Biochemist: What surface of the target does this binder cover?

Structural biologist: A mostly helical face of a DjlA N-terminal domain-containing co-chaperone protein from Lentisphaerota, where hydrophobic side chains lie beside several acidic ones. The binder, a 94-residue minibinder, meets it with its first and third helices. The structures are all computed, as is every verdict on whether a change helps, harms or spares binding; none is measured.

Biochemist: The target sequence is: MQPFDAQRFYGEISLAVTAFFSLNDKESLLIVGDLLGCLAEEADVLAQHADTPATARYQLAYDNLATVAKKLQINELLAMLNRLAKCDSPAHTGERKRVINEILKQLDAARALHSF

The starting binder is: DPEDLVEELADRLEDIFEVLLDIIRRIRKYRDGDDDDADDAIERFIDFFEELLDEFIDEEYEDPDDVERRYRRFAFKLFNRFIRVWRFLRRAAR

Predicted structure:
């Protein structure tokens, strides 16, 4: 299947912000950058603790990302987080790191598209 | 009718605030145990919203477009304060 598209991911987040705040596209742009930054900060915590997913720091970052994705209906992010939740044992460390890196890559790409 | 739209959009602001507050309370968990600065920041966020909502409801509006413009300004204020509180709570956890 087609790999994740950064333009589509950015568009989904922009639409989610528009729907959640009942704003127009122009106003939503003012908000999207800050939200992407906060999401990337949480994903960085996952990466920092990717070897130890049982730690409170990792679990809190996961829960925070999942709550935001659910509440704002950012479905592609939630899908990646659901895959991440299945990578909870030492045998899954390689896959866990790959999923976390994909989340960061998509967030960074969306931030680059937003800025330019 | 401006007054009907004000009631509708005030309900919307309340719904938004509830979701944002839930997120803030989860971010608060990065701070261990008793943390008066974190609890004060959350209380100030709640007080900020209560004042913002009162101001939105009490304002006199000429027409529905004016209500919508003011709603959008207040939604921005609410979001910007949410981001500041989020970043404050996260920074102290580092």
């Amino acid at each position: 299947m087609q790999p994740f598209d950064a333009q589509r991911f950015y568009g989904e987040i922009s639409l989610a912000v528009t729907a959640f705040f009942s704003l127009n596209d122009k106003e939503s742009l003012l908000i999207v950058g800050d939200l992407l930054g906060c999401l990337a900060e949480e994903a960085d915590v996952l990466a920092q603790h990717a070897d130890t997913p049982a730690t409170a720091r990792y679990q809190l970052a996961y829960d925070n990302l999942a709550t935001v994705a659910k509440k704002l209906q950012i479905n592609e992010l939630l899908a990646m987080l659901n895959r991440l939740a299945k990578c909870d044992s030492p045998a899954h460390t390689g896959e866990r790191k790959r999923v976390i890196n994909e989340i960061l890559k998509q967030l960074d790409a969306a931030r680059a598209l937003h800025s330019f | 009718d401006p007054e009907d739209l004000v009631e509708e959009l005030a309900d919307r602001l309340e719904d938004i605030f509830e979701v944002l507050l839930d997120i803030i309370r989860r971010i608060r968990k990065y701070r261990d145990g008793d943390d008066d600065d974190a609890d004060d920041a959350i209380e100030r966020f709640i007080d900020f919203f209560e004042e913002l909502l009162d101001e939105f409801i009490d304002e006199e509006y000429e027409d529905p477009d004016d209500v919508e413009r003011r709603y959008r300004r207040f939604a921005f204020k609410l979001f910007n304060r949410f981001i500041r509180v989020w970043r404050f709570l996260r920074r102290a956890a580092r």

Each round alters the best binder so far, the parent. What does V19F/A75V/A93L do?

Structural biologist: V19, on helix 1, rests against target F20 and K71, while A75 and A93, on helix 3, only graze target L23 and R57. The variant is predicted to bind better and becomes the parent. F19 adds target V68, V75 meets F21 and L23, and L93 lies against R57. Larger side chains probably fill spare room, though no one substitution can take the credit.

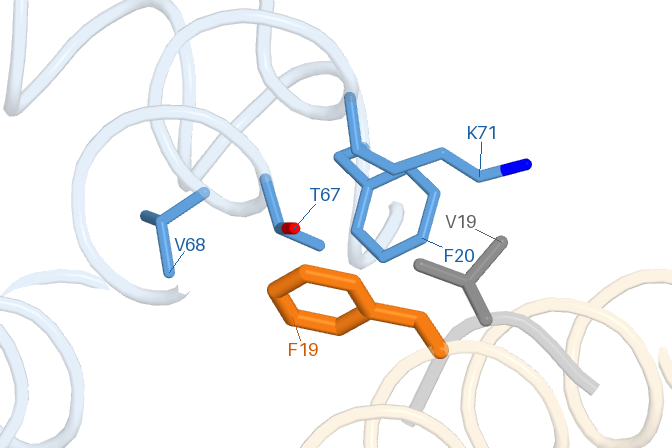
V19F beside target F20, T67, V68 and K71, with the old side chain gray, the new one orange and target residues blue. Only one of the repeated predictions is pictured each time, with dashes for its possible hydrogen bonds; only those that persist from model to model count as bonds in the text.

Biochemist: What about R12K/R26M/Y30S, all on helix 1?

Structural biologist: R12 hydrogen-bonds to the backbone of target F20 and R26 to target T67, and Y30 covers target A56 and L60. By the model, this variant is far less likely to bind. K12 bonds to target S22 instead, M26 touches D63 and T67 without a hydrogen bond, and S30 keeps only L60. Losing both a polar link and a ring may explain it.

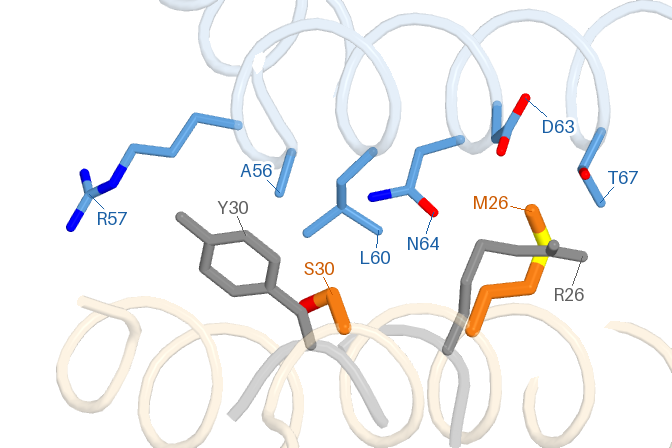
R26M and Y30S with target A56, R57, L60, D63, N64 and T67.

Biochemist: And Y30W/F76L/R94D?

Structural biologist: Y30 lies on target A56 and L60, F76 in helix 3 on target E27, L30 and I31, and the terminal R94 is just within reach of target R57. Predicted binding is about the same, so the parent stays. W30 keeps both partners, L76 loses target L30, and D94 forms a salt bridge with R57. Gains and losses may cancel.

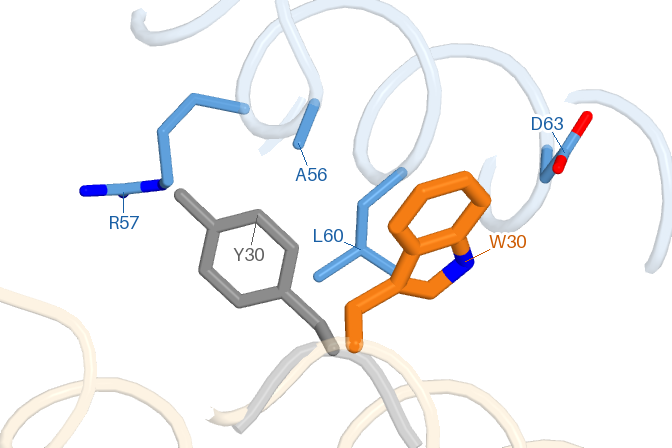
Y30W with target A56, R57, L60 and D63.

Biochemist: What does Y30Q do alone?

Structural biologist: It replaces the ring over target A56 and L60, and the binder is predicted to bind worse. Q30 retains only L60, suggesting that in this parent a broad ring covers the patch better than a slim amide.

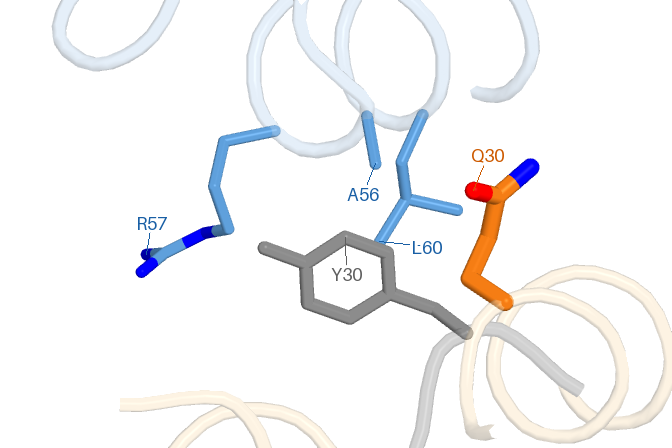
Y30Q with target A56, R57 and L60.

Biochemist: How does I16S/F19T/Y30E fare?

Structural biologist: I16 sits against target F20 and F21, F19 against F20, V68 and K71, and Y30 against A56 and L60. The prediction is for far worse binding, with no reliable placement on the target. Making three hydrophobic contacts polar probably strips helix 1 of its hold.

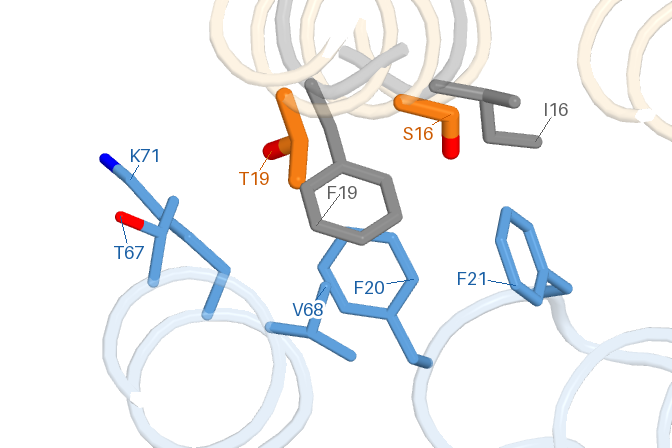
F19T and I16S with target F20, F21, T67, V68 and K71.

Biochemist: And F76H/F79R/I83R, on helix 3?

Structural biologist: F76 contacts target E27, L30 and I31, F79 contacts F21, I31 and D34, and I83 brushes D34 and C38. This one is far less likely to bind, by the model, and settles into no dependable pose. Acidic neighbours might seem to invite arginine, but the hydrophobic surface between them probably needs nonpolar cover.

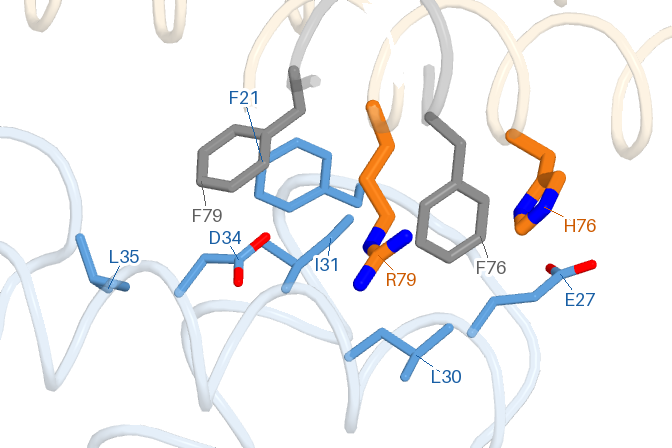
F79R and F76H with target F21, E27, L30, I31, D34 and L35.

Biochemist: What happens with W86Y?

Structural biologist: W86, further along helix 3, leans on target C38 and E41. The variant is predicted to bind better and is the new parent. Y86 keeps those contacts and hydrogen-bonds to target E42 and the C38 backbone, while binder R87 gains a salt bridge with target D34. A hydroxyl seems well suited to this polar spot.

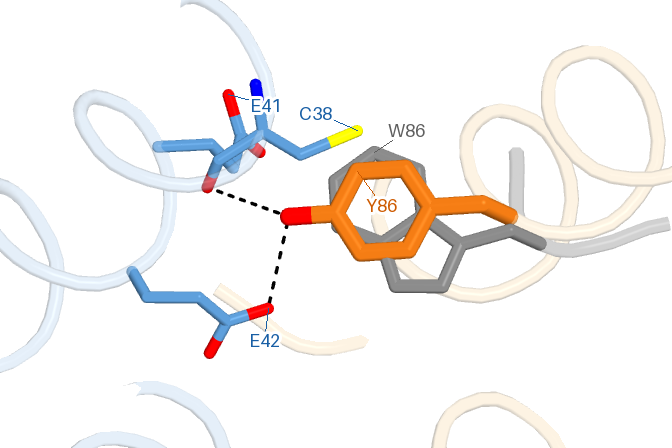
W86Y with target C38, E41 and E42.

Biochemist: Then what about R87T?

Structural biologist: It removes that bridge to target D34, and predicted binding hardly changes, so the parent stands. T87 makes no lasting contact. The bridge seems dispensable, perhaps because water competes well for exposed charges.

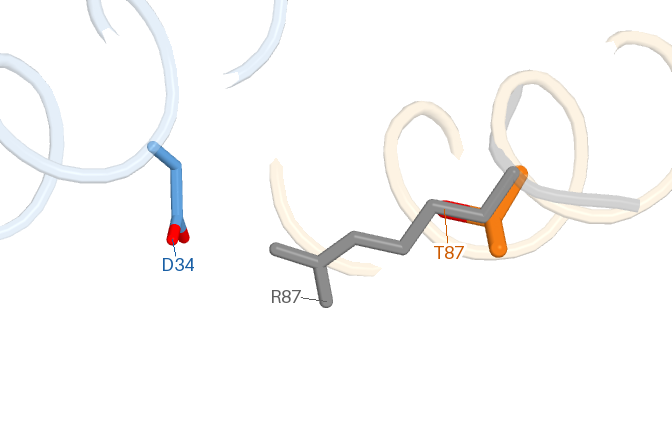
R87T with target D34.

Biochemist: How about D15V/F19V/R26L?

Structural biologist: D15 skims target F20, and F19 now touches F20, V68, K71 and L72. R26 lies along target L60 and D63 and hydrogen-bonds to N64 and T67. The variant is predicted to bind far worse and cannot be placed with confidence. Losing the ring and the arginine's bonds together is a plausible cause.

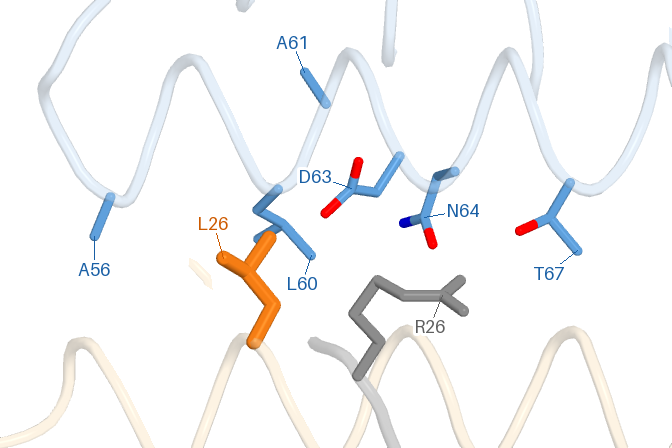
R26L, with the variant laid onto the parent's pose, beside target A56, L60, A61, D63, N64 and T67.

Biochemist: What does I16F/I23F/I83K give?

Structural biologist: I16 contacts target F20 and F21, I23 hardly reaches N64 and V68, and I83 rests on D34. By the model, it is much less likely to bind. F23 gains contact with target N64, T67 and V68, and K83 forms a salt bridge with D34. But F16 loses target F20, and binder R12, F19 and F79 each lose a contact. The extra bulk may push the helices out of their fit.

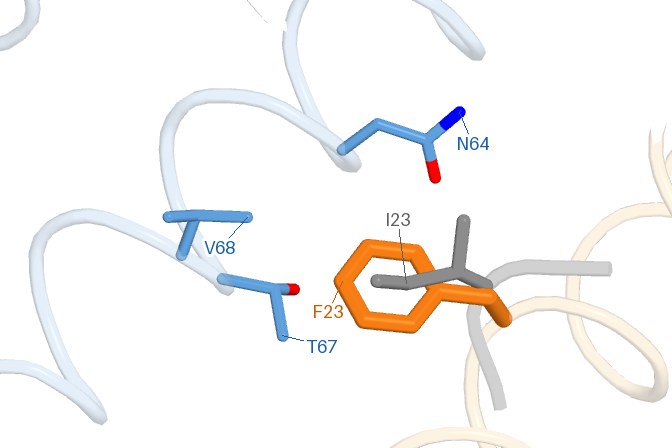
I23F with target N64, T67 and V68.

Biochemist: And R12K by itself?

Structural biologist: R12 hydrogen-bonds to target S22 and the F20 backbone. The variant is about as likely to bind, by the model, and the parent is kept. K12 holds only the backbone bond, which appears sufficient. That points to the other two substitutions as the likelier trouble in R12K/R26M/Y30S.

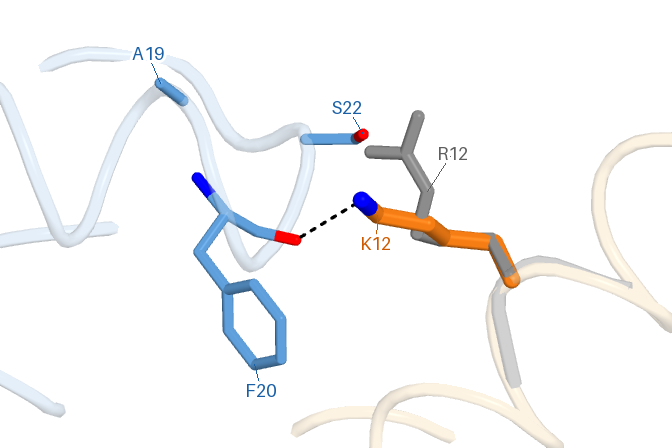
R12K with target A19, F20 and S22.

Biochemist: What about Y86F?

Structural biologist: Y86 touches target C38, E41 and E42, bonding to E42 and the C38 backbone. Without its hydroxyl, the binder is predicted to bind far worse. F86 touches only C38, and nearby salt bridges rearrange. The hydrogen bonds probably matter greatly here.

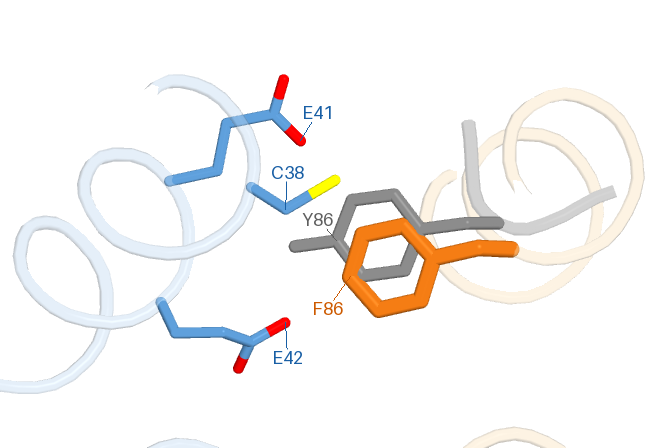
Y86F with target C38, E41 and E42.

Biochemist: And the opposite exchange, F79Y?

Structural biologist: F79 sits against target F21, I31 and D34. The variant is less likely to bind, by the model. Y79 loses F21, as does binder V75, and binder Y86 loses its bond to the target C38 backbone. A hydroxyl in this largely hydrophobic site may nudge helix 3 aside.

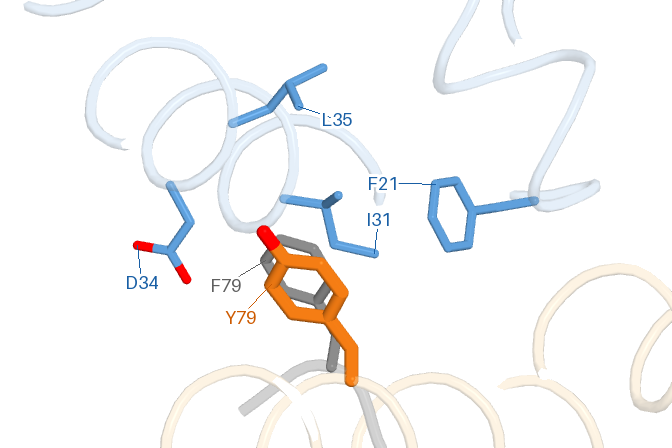
F79Y with target F21, I31, D34 and L35.

Biochemist: What does Y86R do?

Structural biologist: It replaces the tyrosine bonded to target C38 and E42. Predicted binding holds roughly steady, and the parent stays. R86 keeps the C38 backbone bond and forms salt bridges with target E41 and E42. So this site seems to value hydrogen bonding more than a ring.

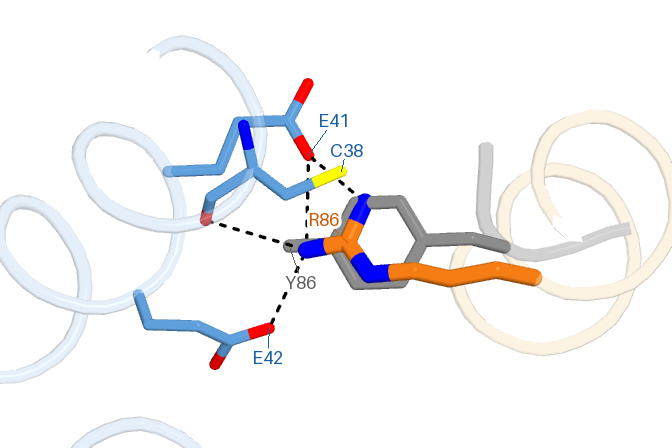
Y86R with target C38, E41 and E42.

Biochemist: How does R12K/Y30N/V75M compare?

Structural biologist: R12 bonds to target F20 and S22, Y30 covers A56 and L60, and V75 touches F21 and L23. Binding is predicted to be similar, so nothing is carried forward. K12 keeps the F20 bond, M75 keeps both partners, and N30 trades target A56 for R57. The ring at position 30 is apparently replaceable in this company.

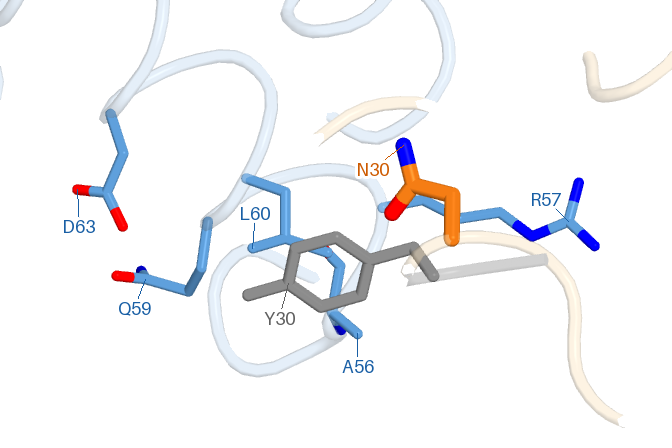
Y30N with target A56, R57, Q59, L60 and D63.

Biochemist: And D22E/I27M/F48V?

Structural biologist: On helix 1, D22 grazes target T67 and I27 touches target L60. F48, on helix 2, has no regular contact with the target. The variant is more likely to bind, by the model, and becomes the parent. The new residues touch much what the old ones did. Binder R26 gains a bond to the target D63 backbone, but two contacts lapse elsewhere, so the contacts offer no clear explanation.

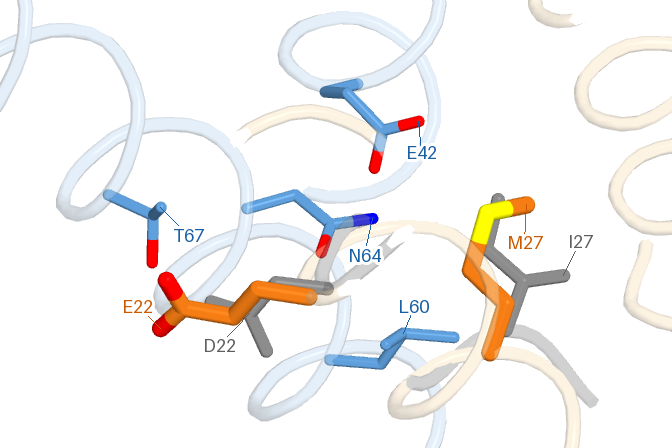
I27M and D22E with target E42, L60, N64 and T67.

Biochemist: What about D54S?

Structural biologist: D54, also on helix 2, makes no persistent target contact. Predicted binding is essentially unchanged and the parent stays. S54 is likewise clear of the target, which probably explains it.

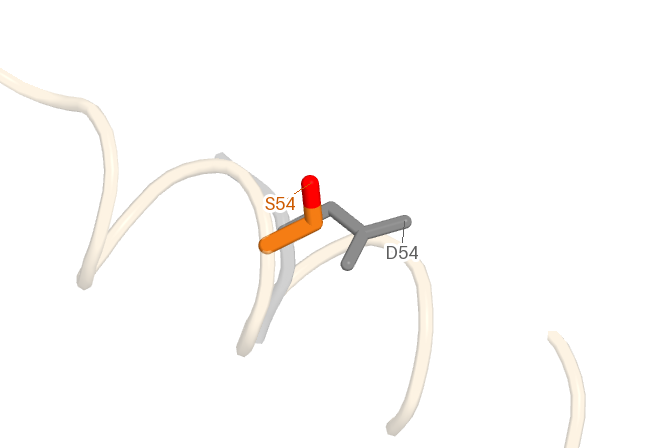
D54S, with no target residue close enough to draw.

Biochemist: What comes of Y30Q/D40A/R90M?

Structural biologist: Y30 covers target A56 and L60 and now bonds to D63, while D40 on helix 2 is off the interface. R90 touches target E41 and V45 and forms a salt bridge with E42. The variant is predicted to bind about as well, and the parent is retained. M90 keeps only E41. Q30 reaches both A56 and L60 this time, which may be why glutamine is tolerated here, although the accompanying substitutions blur the comparison.

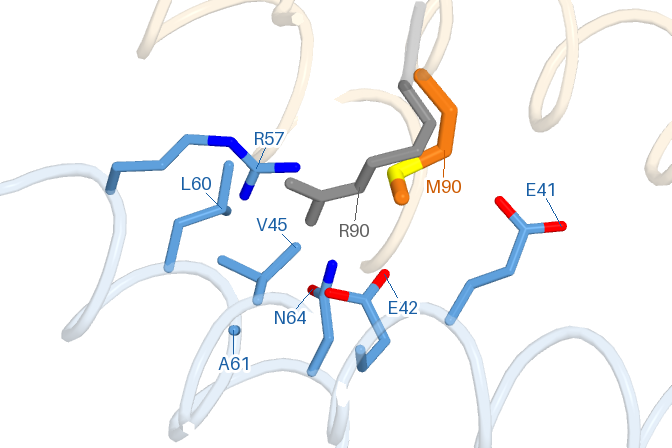
R90M with target E41, E42, V45, R57, L60, A61 and N64.

Biochemist: And F19D/E22S/R26S?

Structural biologist: F19 contacts target F20, T67, V68, K71 and L72, and E22 skims T67. R26 lies along target L60 and bonds to D63, N64 and T67. The variant is predicted to bind worse. D19 keeps F20 and forms a salt bridge with K71, but the serines only brush the target. One ion pair probably cannot replace so much packing and hydrogen bonding.

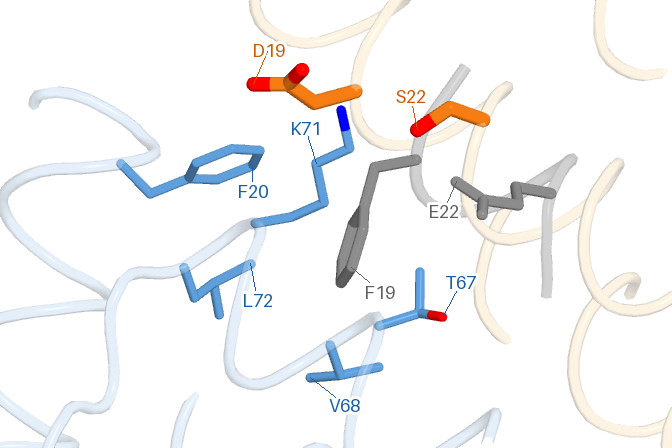
F19D and E22S with target F20, T67, V68, K71 and L72.

Biochemist: Which design is best overall?

Structural biologist: The parent carrying V19F/D22E/I27M/F48V/A75V/W86Y/A93L. It is predicted to bind far better than the starting binder, and its interface is modelled with confidence.

Its sequence is: DPEDLVEELADRLEDIFEFLLEIIRRMRKYRDGDDDDADDAIERFIDVFEELLDEFIDEEYEDPDDVERRYRRFVFKLFNRFIRVYRFLRRALR

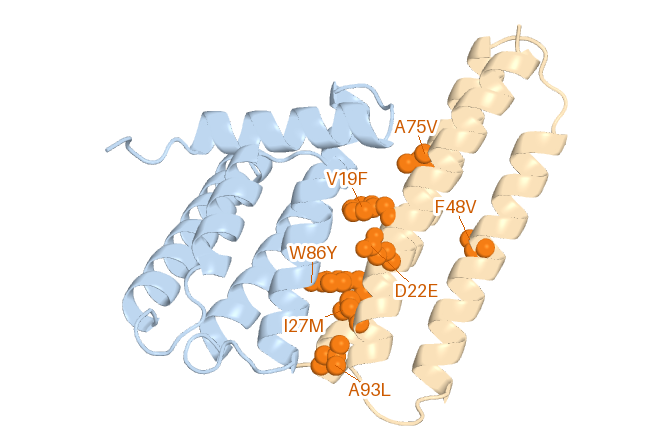
The final complex, with the target pale blue, the binder pale orange and side chains that differ from the start as orange spheres.

Biochemist: So what does this target want from a binder?

Structural biologist: The predictions favor hydrophobic cover for target F20, F21, I31 and V68, supplied by binder I16, F19, F76 and F79. At binder position 86 they favor a side chain that hydrogen-bonds to the target C38 backbone and engages E42, either tyrosine or arginine. Binder R26, bonding to target D63, N64 and T67, looks worth keeping, though it is never changed alone. A ring at position 30 suits target A56 and L60, with amides tolerated only in some combinations.

There is more freedom at binder position 12, which accepts lysine, and at 54 and 87. The predictions argue against phenylalanine at 86, tyrosine at 79, combining bulky rings at 16 and 23 with lysine at 83, and trading the main hydrophobic contacts for polar or charged side chains, even where a salt bridge can form.